Editing a nanobody against an NTF2 fold immunity protein

The starting design is a nanobody (VHH) that sits against a mostly helical surface of its target, an NTF2 fold immunity protein from Pseudomonadota.

Target sequence, possibly a single domain of the protein: MTPAERLTAFIADMLQWEVSLDEQRRAQKGAHDSSLIEQINKEAREKLGRIFSDHLSASAIATKAQSRLDLLNTGRPPEFAQQVLADTESHTGKTTYIETFREKGHLAPRRRYALVMENDEPKIDAVYAWRDSAGQWAKQDSI

Starting design: QVQLQESGGGLVQPGGSLRLSCAASGTISSIFFMGWYRQAPGKERELVASIVDDGRIAYAESVEGRFTISRDNVKNTLYLQMNSLKPEDTAMYYCRDFLTGSWGQGTQVTVSS

Backbone model:
């Protein structure tokens, strides 16, 4: 699996997870059944955990995954409706960088993902957002 | 509903060894990400080592080569083997389950002559 294939699979899995969870939450909007909402969140968290296990480095899981696992945040439009720009692939040391782009109207439409090799597989290690005001990439605290 | 209990801390001289254990109980997911953190007096809690369900491991640079994280899936127990201990390793050590965000209560490790 190439780094670009890894990133593409991660973005696809996250998008599916995000859209599915949003759909389930909307279906329960008027139900006011706290045990059902807890079950939806529990299952969403477990699915997200599998996605992170498949695609993230061990370091990214340990330091950057918790906020997303806690909050289970979803967006409209979806945060992970992102286009992977494979032609932006670059290498610095042992790290591969690939950019993605989101539609106009998002605060930070340009992202850059860092990938590292673990057990001979590329894994996502960090994400950066382009900061127009600073003219530089800013590492995000959360994946 | 995961509950975590650390043990194995204590007082040890520089160059010595300790083995920490973290027993996990309650409703345990088939997917688990677990790790050890430490907090020295006056400092922020920092990652020491982590392990994911397929056995991949991350270490903090300061402990790499000296500490070994491992897991016993039968006993649902996470371990941290700490060798070549230094005074700088003195801290309260916590285990964490990342999927639920649960923390243990901690076990004190003190490295002092």
């Amino acid at each position: 699996m190439t780094p670009a294939e890894r990133l593409t699979a991660f973005i696809a899995d996250m998008l599916q997870w995000e859209v599915s969870l949003d759909e389930q939450r909307r279906a329960q909007k008027g139900a006011h059944d706290s045990s059902l909402i807890e079950q939806i969140n529990k299952e969403a968290r477990e699915k997200l955990g599998r996605i992170f296990s498949d695609h993230l480095s061990a370091s990214a899981i340990a330091t950057k995954a918790q906020s997303r696992l806690d909050l289970l945040n979803t967006g409209r439009p979806p945060e992970f409706a992102q286009q992977v720009l494979a032609d932006t692939e670059s290498h610095t040391g042992k790290t591969t960088y690939i950019e993605t782009f989101r539609e106009k109207g998002h605060l930070a439409p340009r992202r850059r993902y860092a990938l590292v090799m673990e057990n001979d597989e590329p894994k996502i290690d960090a994400v950066y957002a382009w900061r127009d005001s600073a003219g530089q990439w800013a590492k995000q605290d959360s994946i | 509903q995961v509950q975590l209990q650390e043990s194995g801390g204590g007082l040890v001289q520089p160059g010595g060894s300790l083995r920490l254990s973290c027993a996990a109980s309650g409703t345990i997911s088939s997917i688990f990400f677990m790790g050890w953190y430490r907090q020295a007096p006056g400092k922020e809690r920092e990652l020491v080592a982590s392990i994911v369900d397929d056995g991949r491991i991350a270490y903090a640079e300061s402990v790499e080569g000296r500490f070994t994280i491992s897991r016993d899936n039968v006993k649902n127990t996470l371990y941290l083997q700490m060798n070549s201990l230094k005074p700088e390793d003195t801290a309260m050590y916590y285990c964490r389950d990342f999927l639920t965000g649960s923390w243990g209560q901690g076990t004190q490790v003190t490295v002092s002559s």

All structures and outcomes here are computed, not measured: each verdict on binding reflects how a prediction model rates the interface. Residues are numbered sequentially along each chain, not by an antibody scheme.

In the binder's CDR1, I31 rests on target G49 and R50, and F33 on target G49, S53 and I61. In CDR2, V52 meets target A58 and I61, D53 hydrogen-bonds to target S53, R56 pairs with target E118, and the binder's own A58 lies against target A58 and S59. In CDR3, R96, F98 and L99 contact target Q66, A62 and R45, respectively. Framework residues Y37 and L47 also reach target A62. Each round edits the best design so far, called the incumbent, and is judged against it.

Round 1. The binder receives S29->H, R96->N and L99->V, and the combination is predicted to be tolerated, with about the same standing as before. In the incumbent, S29 has no lasting contact, R96 leans on target Q66, and L99 on target R45. The variant cannot be placed reliably, so we cannot tell whether the shorter CDR3 side chains keep those partners. The starting design remains the incumbent.

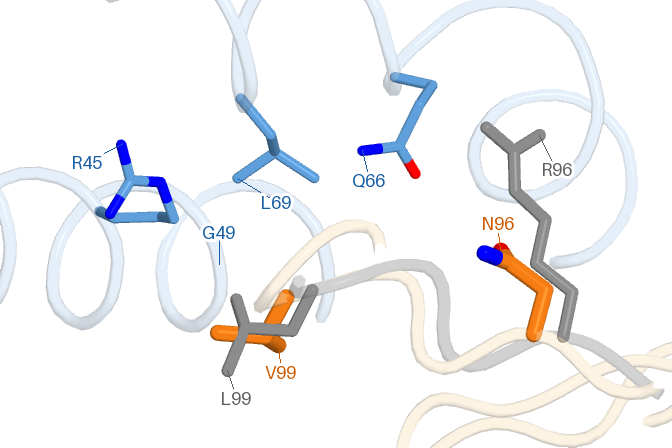
L99->V and R96->N near target R45, Q66 and L69, with old side chains in gray, new ones in orange and target residues in blue. These views use one predicted model apiece and draw its polar contacts as dashes; the text goes by what most predictions agree on, which may be fewer bonds.

Round 2. With S30->I in CDR1, predicted binding is weaker. The serine has no consistent partner on the target, and the variant's position is uncertain, so contacts do not explain the result. The edit is dropped.

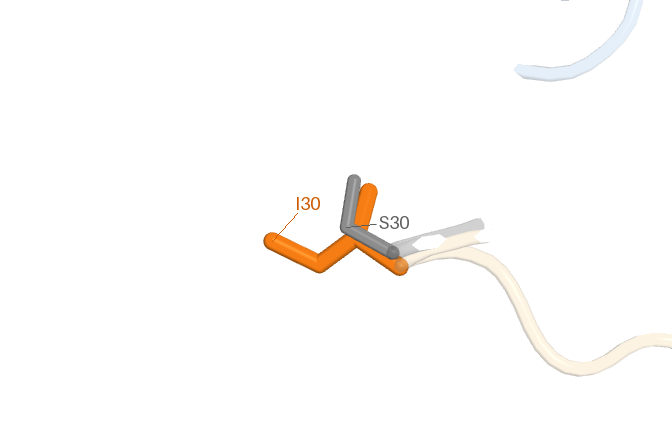
S30->I, overlaid on the earlier design's pose, with no target residue near enough to draw.

Round 3. S50->H in CDR2 underperforms in silico. The serine only grazes target A58 and A62. No dependable pose emerges for the histidine variant, but a bulky, polar ring may fit poorly beside these small nonpolar residues. The incumbent stands.

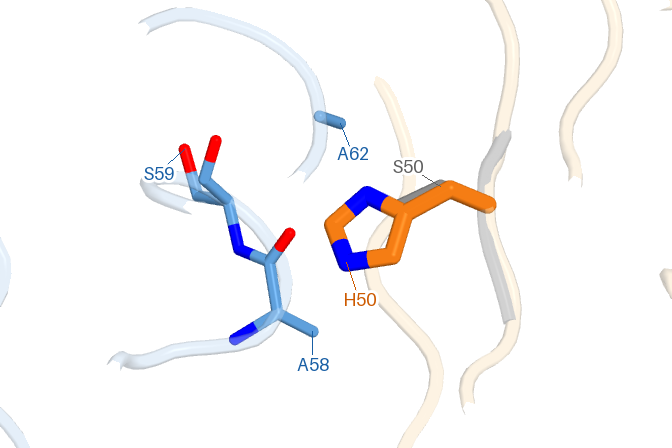
S50->H, overlaid on the earlier pose beside target A58, S59 and A62.

Round 4. S29->N, I57->L and T100->I are made together, and the modelled interface deteriorates. All three positions are peripheral: binder S29 has no stable contact, I57 brushes target A58, and T100 brushes target Q66. With the variant's placement unresolved, these faint contacts offer no explanation. None of the edits is kept.

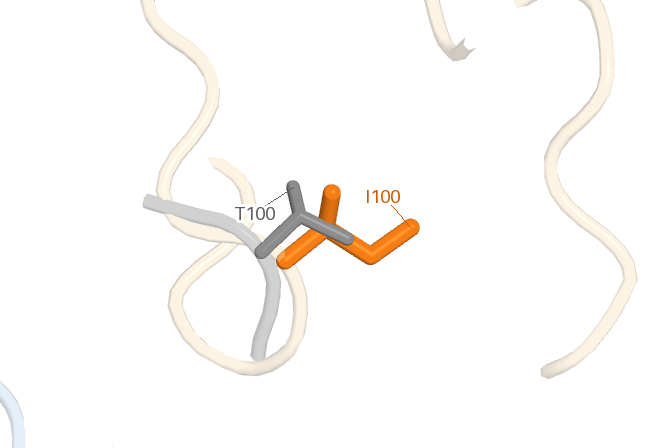
T100->I, overlaid on the earlier pose, with no target residue in drawing range.

Round 5. D53->N in CDR2 is predicted to diminish binding. The aspartate hydrogen-bonds to target S53. Asparagine has nearly the same shape but no charge, and is generally a weaker hydrogen-bond acceptor. The carboxylate itself may therefore matter, although there is no trustworthy model of the variant complex to confirm this. Binder D53 stays.

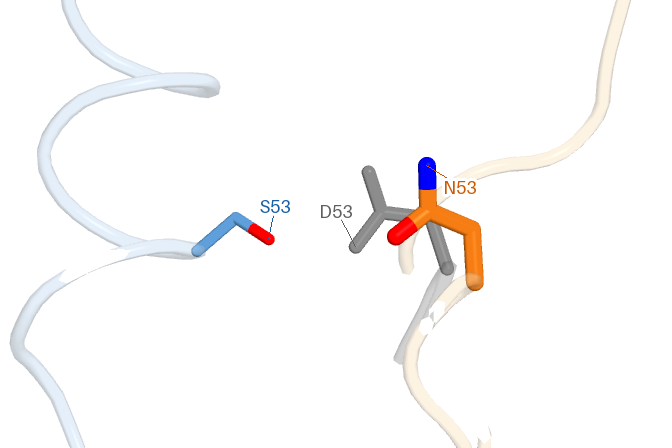
D53->N, overlaid on the earlier pose next to target S53.

Round 6. R56->Q, also in CDR2, is predicted to be damaging. The arginine hydrogen-bonds to the backbone of target S53 and L56 and lies against target E118, forming a salt bridge, though it also sits near the positive target K123. Glutamine would avoid that repulsion but sacrifice reach and the charge pairing. Its pose is uncertain, so we can only infer that the sacrifice outweighs the relief. The edit is rejected.

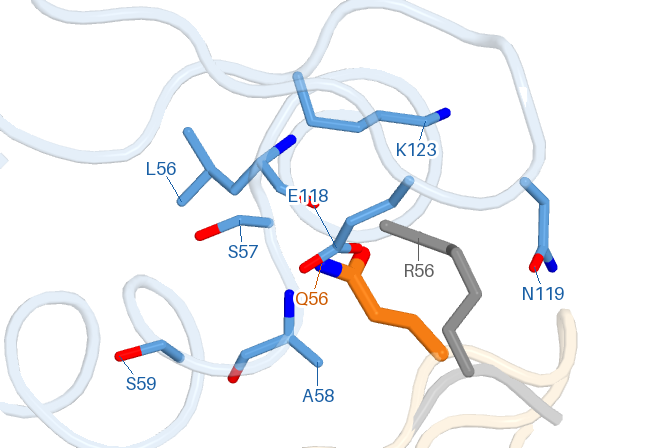
R56->Q, overlaid on the earlier pose near target L56, E118 and K123.

Round 7. The same position is tried as R56->S, and predicted binding is weaker. The variant has no well-defined placement, but serine is probably too short to span the target backbone at S53 and L56 and also reach target E118. Both neutral replacements suggest that arginine's length and charge suit this site. The incumbent keeps R56.

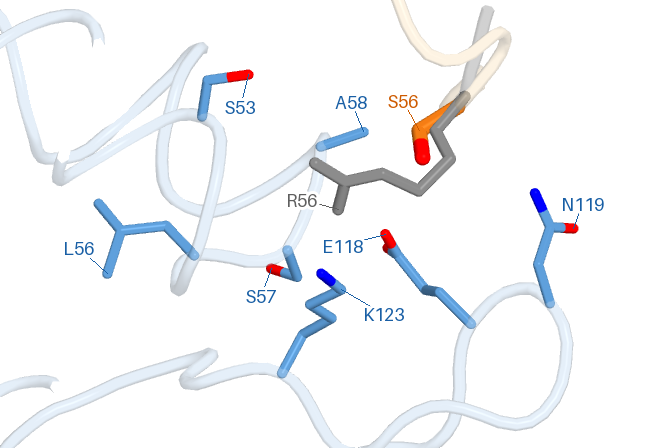
R56->S, overlaid on the earlier pose near target S53, L56, E118 and K123.

Round 8. After I31->F in CDR1, the modelled interface deteriorates. The isoleucine lies on target G49 and R50, where glycine's lack of a side chain exposes the helix backbone. A larger, rigid ring may be hard to seat there from this position, though the variant cannot be located well enough to show it. The edit is discarded.

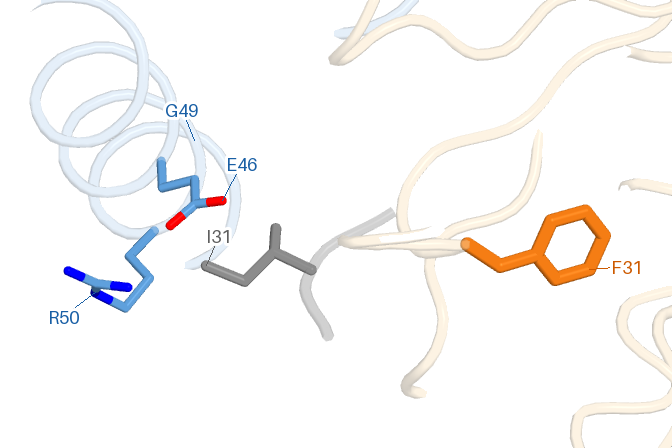
I31->F, overlaid on the earlier pose by target E46, G49 and R50.

Round 9. A variant carrying S29->N, R56->E and A58->I underperforms in silico. Beforehand, binder S29 has no regular partner, R56 pairs with target E118, and binder A58 touches target A58 and S59. Glutamate would put a negative charge beside target E118, a plausible cost given rounds 6 and 7. With three edits and no reliable pose, however, blame cannot be assigned. All three are dropped.

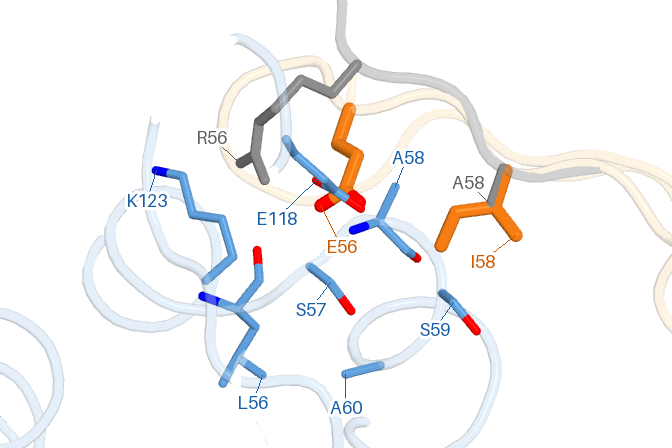
R56->E and A58->I, overlaid on the earlier pose near target A58, S59, E118 and K123.

Round 10. S30->I, F32->L and F98->L come together, and predicted binding is far stronger. Binder S30 and F32 had no persistent contacts; now I30 lies against target E46, and L32 covers target G49 and R50, which binder I31 vacates. In CDR3, L98 preserves the phenylalanine's contact with target A62 and its backbone hydrogen bond to target Q66, while L99 gains target L69. CDR1 appears to resettle along the helix, where even charged side chains offer nonpolar stems to pack against. No single edit can take the credit, and since S30->I alone underperformed in round 2, context seems to matter. This variant becomes the incumbent.

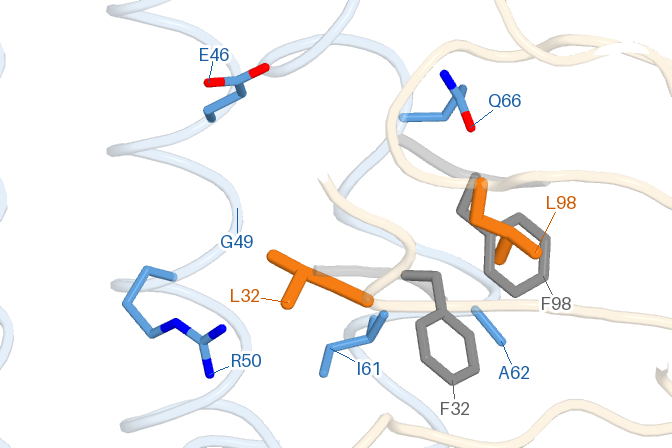
F98->L and F32->L with target G49, R50, A62 and Q66.

Round 11. The set I30->K, F33->N and V52->S is predicted to be severely damaging. In the incumbent, I30 meets target E46, F33 spreads over target G49, S53 and I61, and V52 rests on target A58 and I61. Each edit swaps a hydrophobic side chain for a polar or charged one, and the variant finds no convincing placement. Lost nonpolar packing is a likely cause, though the individual effects cannot be separated. The incumbent is unchanged.

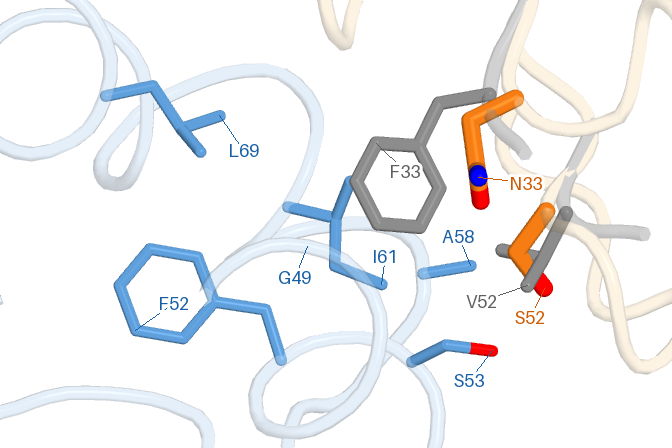
F33->N and V52->S, overlaid on the earlier pose against target G49, S53, A58 and I61.

Round 12. With I57->T in CDR2, the modelled interface deteriorates sharply. The isoleucine merely skims target A58, and the variant's pose is uncertain, so direct contacts do not account for so large an effect. The side chain might instead support the loop that presents binder R56. I57 is retained.

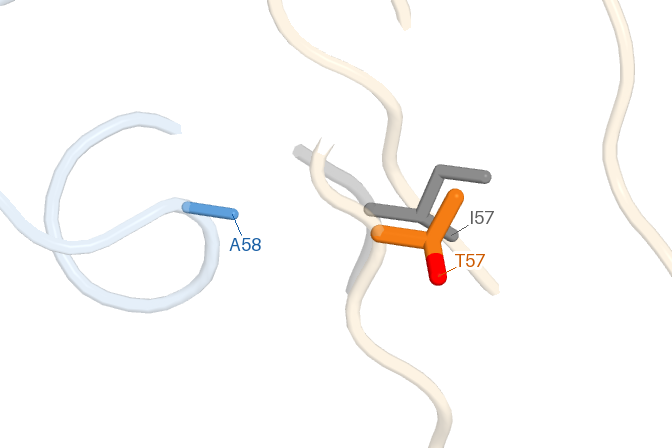
I57->T beside target A58.

Round 13. The binder edit A58->Y is predicted to boost binding. Alanine contacts target A58 and S59; tyrosine keeps both and extends to target A62 and T63. Elsewhere, packing is lost between binder R56 and target K123, and between binder L98 and target A62. The ring's broader coverage of a helical patch of small side chains presumably outweighs any cost. Y58 joins the incumbent.

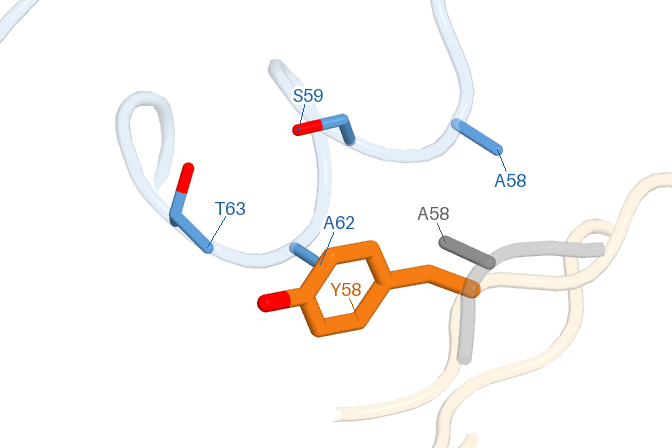
Binder A58->Y with target A58, S59, A62 and T63.

Round 14. L99->P in CDR3 makes predicted binding much weaker. Leucine nestles against target R45, E46 and L69, whereas proline only just reaches R45 and L69. Binder I30 also loses target E46, although binder R56 regains its contact with target K123. Proline's short reach and constrained backbone probably loosen this side of the interface. The leucine stays.

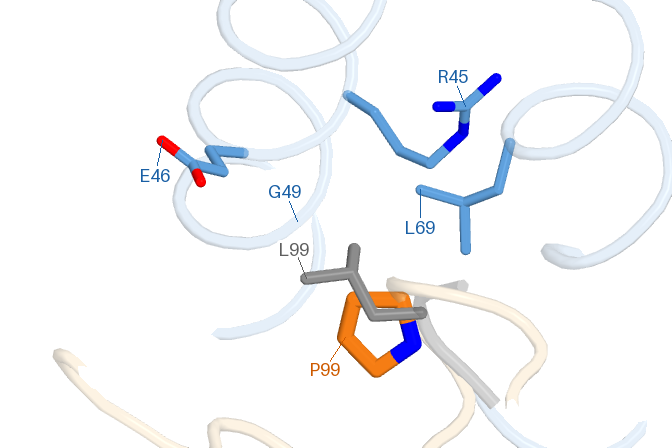
L99->P with target R45, E46, G49 and L69.

Round 15. With S50->V, the modelled interface improves. Serine hardly reaches target A62, while valine packs against it; binder L99 meanwhile loses contact with target L69. Compare the histidine of round 3, tried on the starting design: together the results suggest room for a compact nonpolar group here, but not a large polar ring. V50 is carried forward.

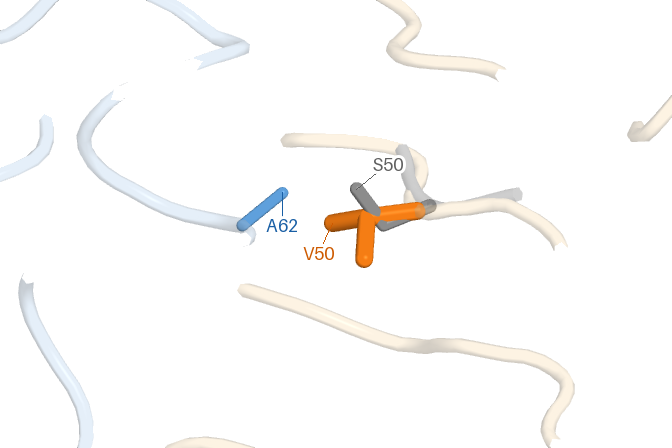
S50->V beside target A62.

Round 16. Combining D53->P, Y58->P and L99->M gives a variant that underperforms heavily in silico. In the incumbent, D53 forms a salt bridge with target R50 and a hydrogen bond to target S53, Y58 covers target A58, S59, A62 and T63, and L99 meets target R45 and E46. The variant cannot be positioned with confidence. The prolines remove a carboxylate and an aromatic ring and may distort CDR2, but their effects cannot be separated from methionine's. None is adopted.

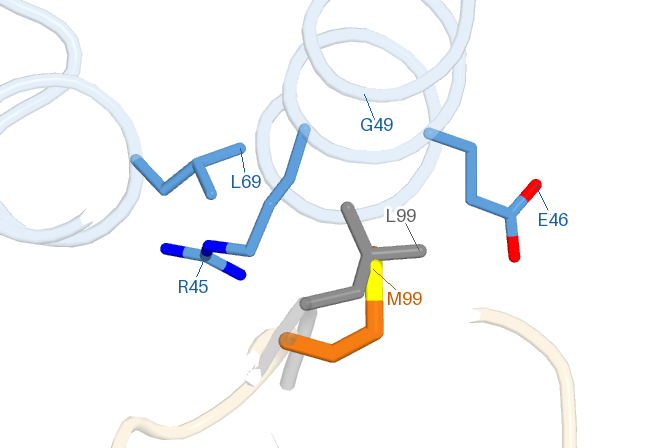
L99->M with target R45, E46, G49 and L69.

Round 17. L32->D in CDR1 is predicted to diminish binding greatly. Leucine lies across target G49 and R50, but aspartate holds no stable contact, despite that arginine's opposite charge. The losses spread: binder I30 leaves target E46, F33 leaves target L69, and D53 loses its salt bridge to target R50. We can infer that nonpolar packing at this position helps hold neighbouring contacts in place. The edit is rejected.

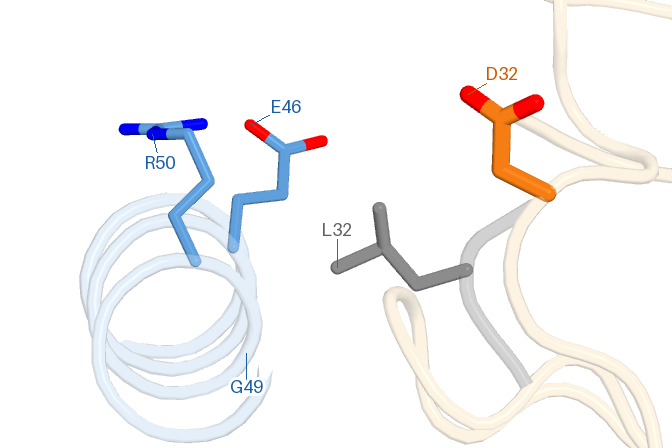
L32->D with target E46, G49 and R50.

The best design is the incumbent from round 15, carrying S30->I, F32->L, S50->V, A58->Y and F98->L. Its interface is modelled with confidence, and its predicted binding is far stronger than the starting design's.

Final design: QVQLQESGGGLVQPGGSLRLSCAASGTISIILFMGWYRQAPGKERELVAVIVDDGRIYYAESVEGRFTISRDNVKNTLYLQMNSLKPEDTAMYYCRDLLTGSWGQGTQVTVSS

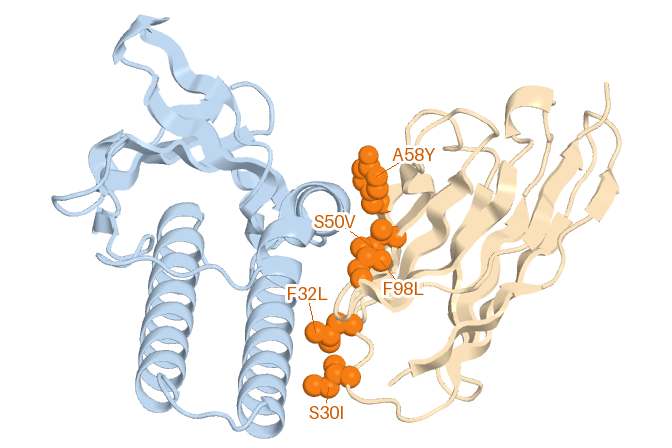
The whole final complex, with the target in pale blue, the binder in pale orange and side chains that differ from the start as orange spheres.

Against this target, the predictions favor hydrophobic coverage of the helices. Binder I30, L32 and L99 lay aliphatic side chains along target R45, E46, G49 and R50, while binder F33 and V52 meet over target I61. Around target A62, the favored partners are a compact nonpolar residue at binder position 50 and a broad aromatic one at 58. Binder I30, L32 and L98 were gained as a set and are best kept as one.

The predictions also favor specific polar anchors: aspartate at binder position 53 for target R50 and S53, and arginine at binder position 56 for target E118 and the nearby backbone. The backbone of binder position 98 adds a hydrogen bond to target Q66. They disfavor removing either CDR2 charge, making the hydrophobic positions polar, and giving the binder phenylalanine at 31, aspartate at 32, histidine at 50, threonine at 57 or proline at 99.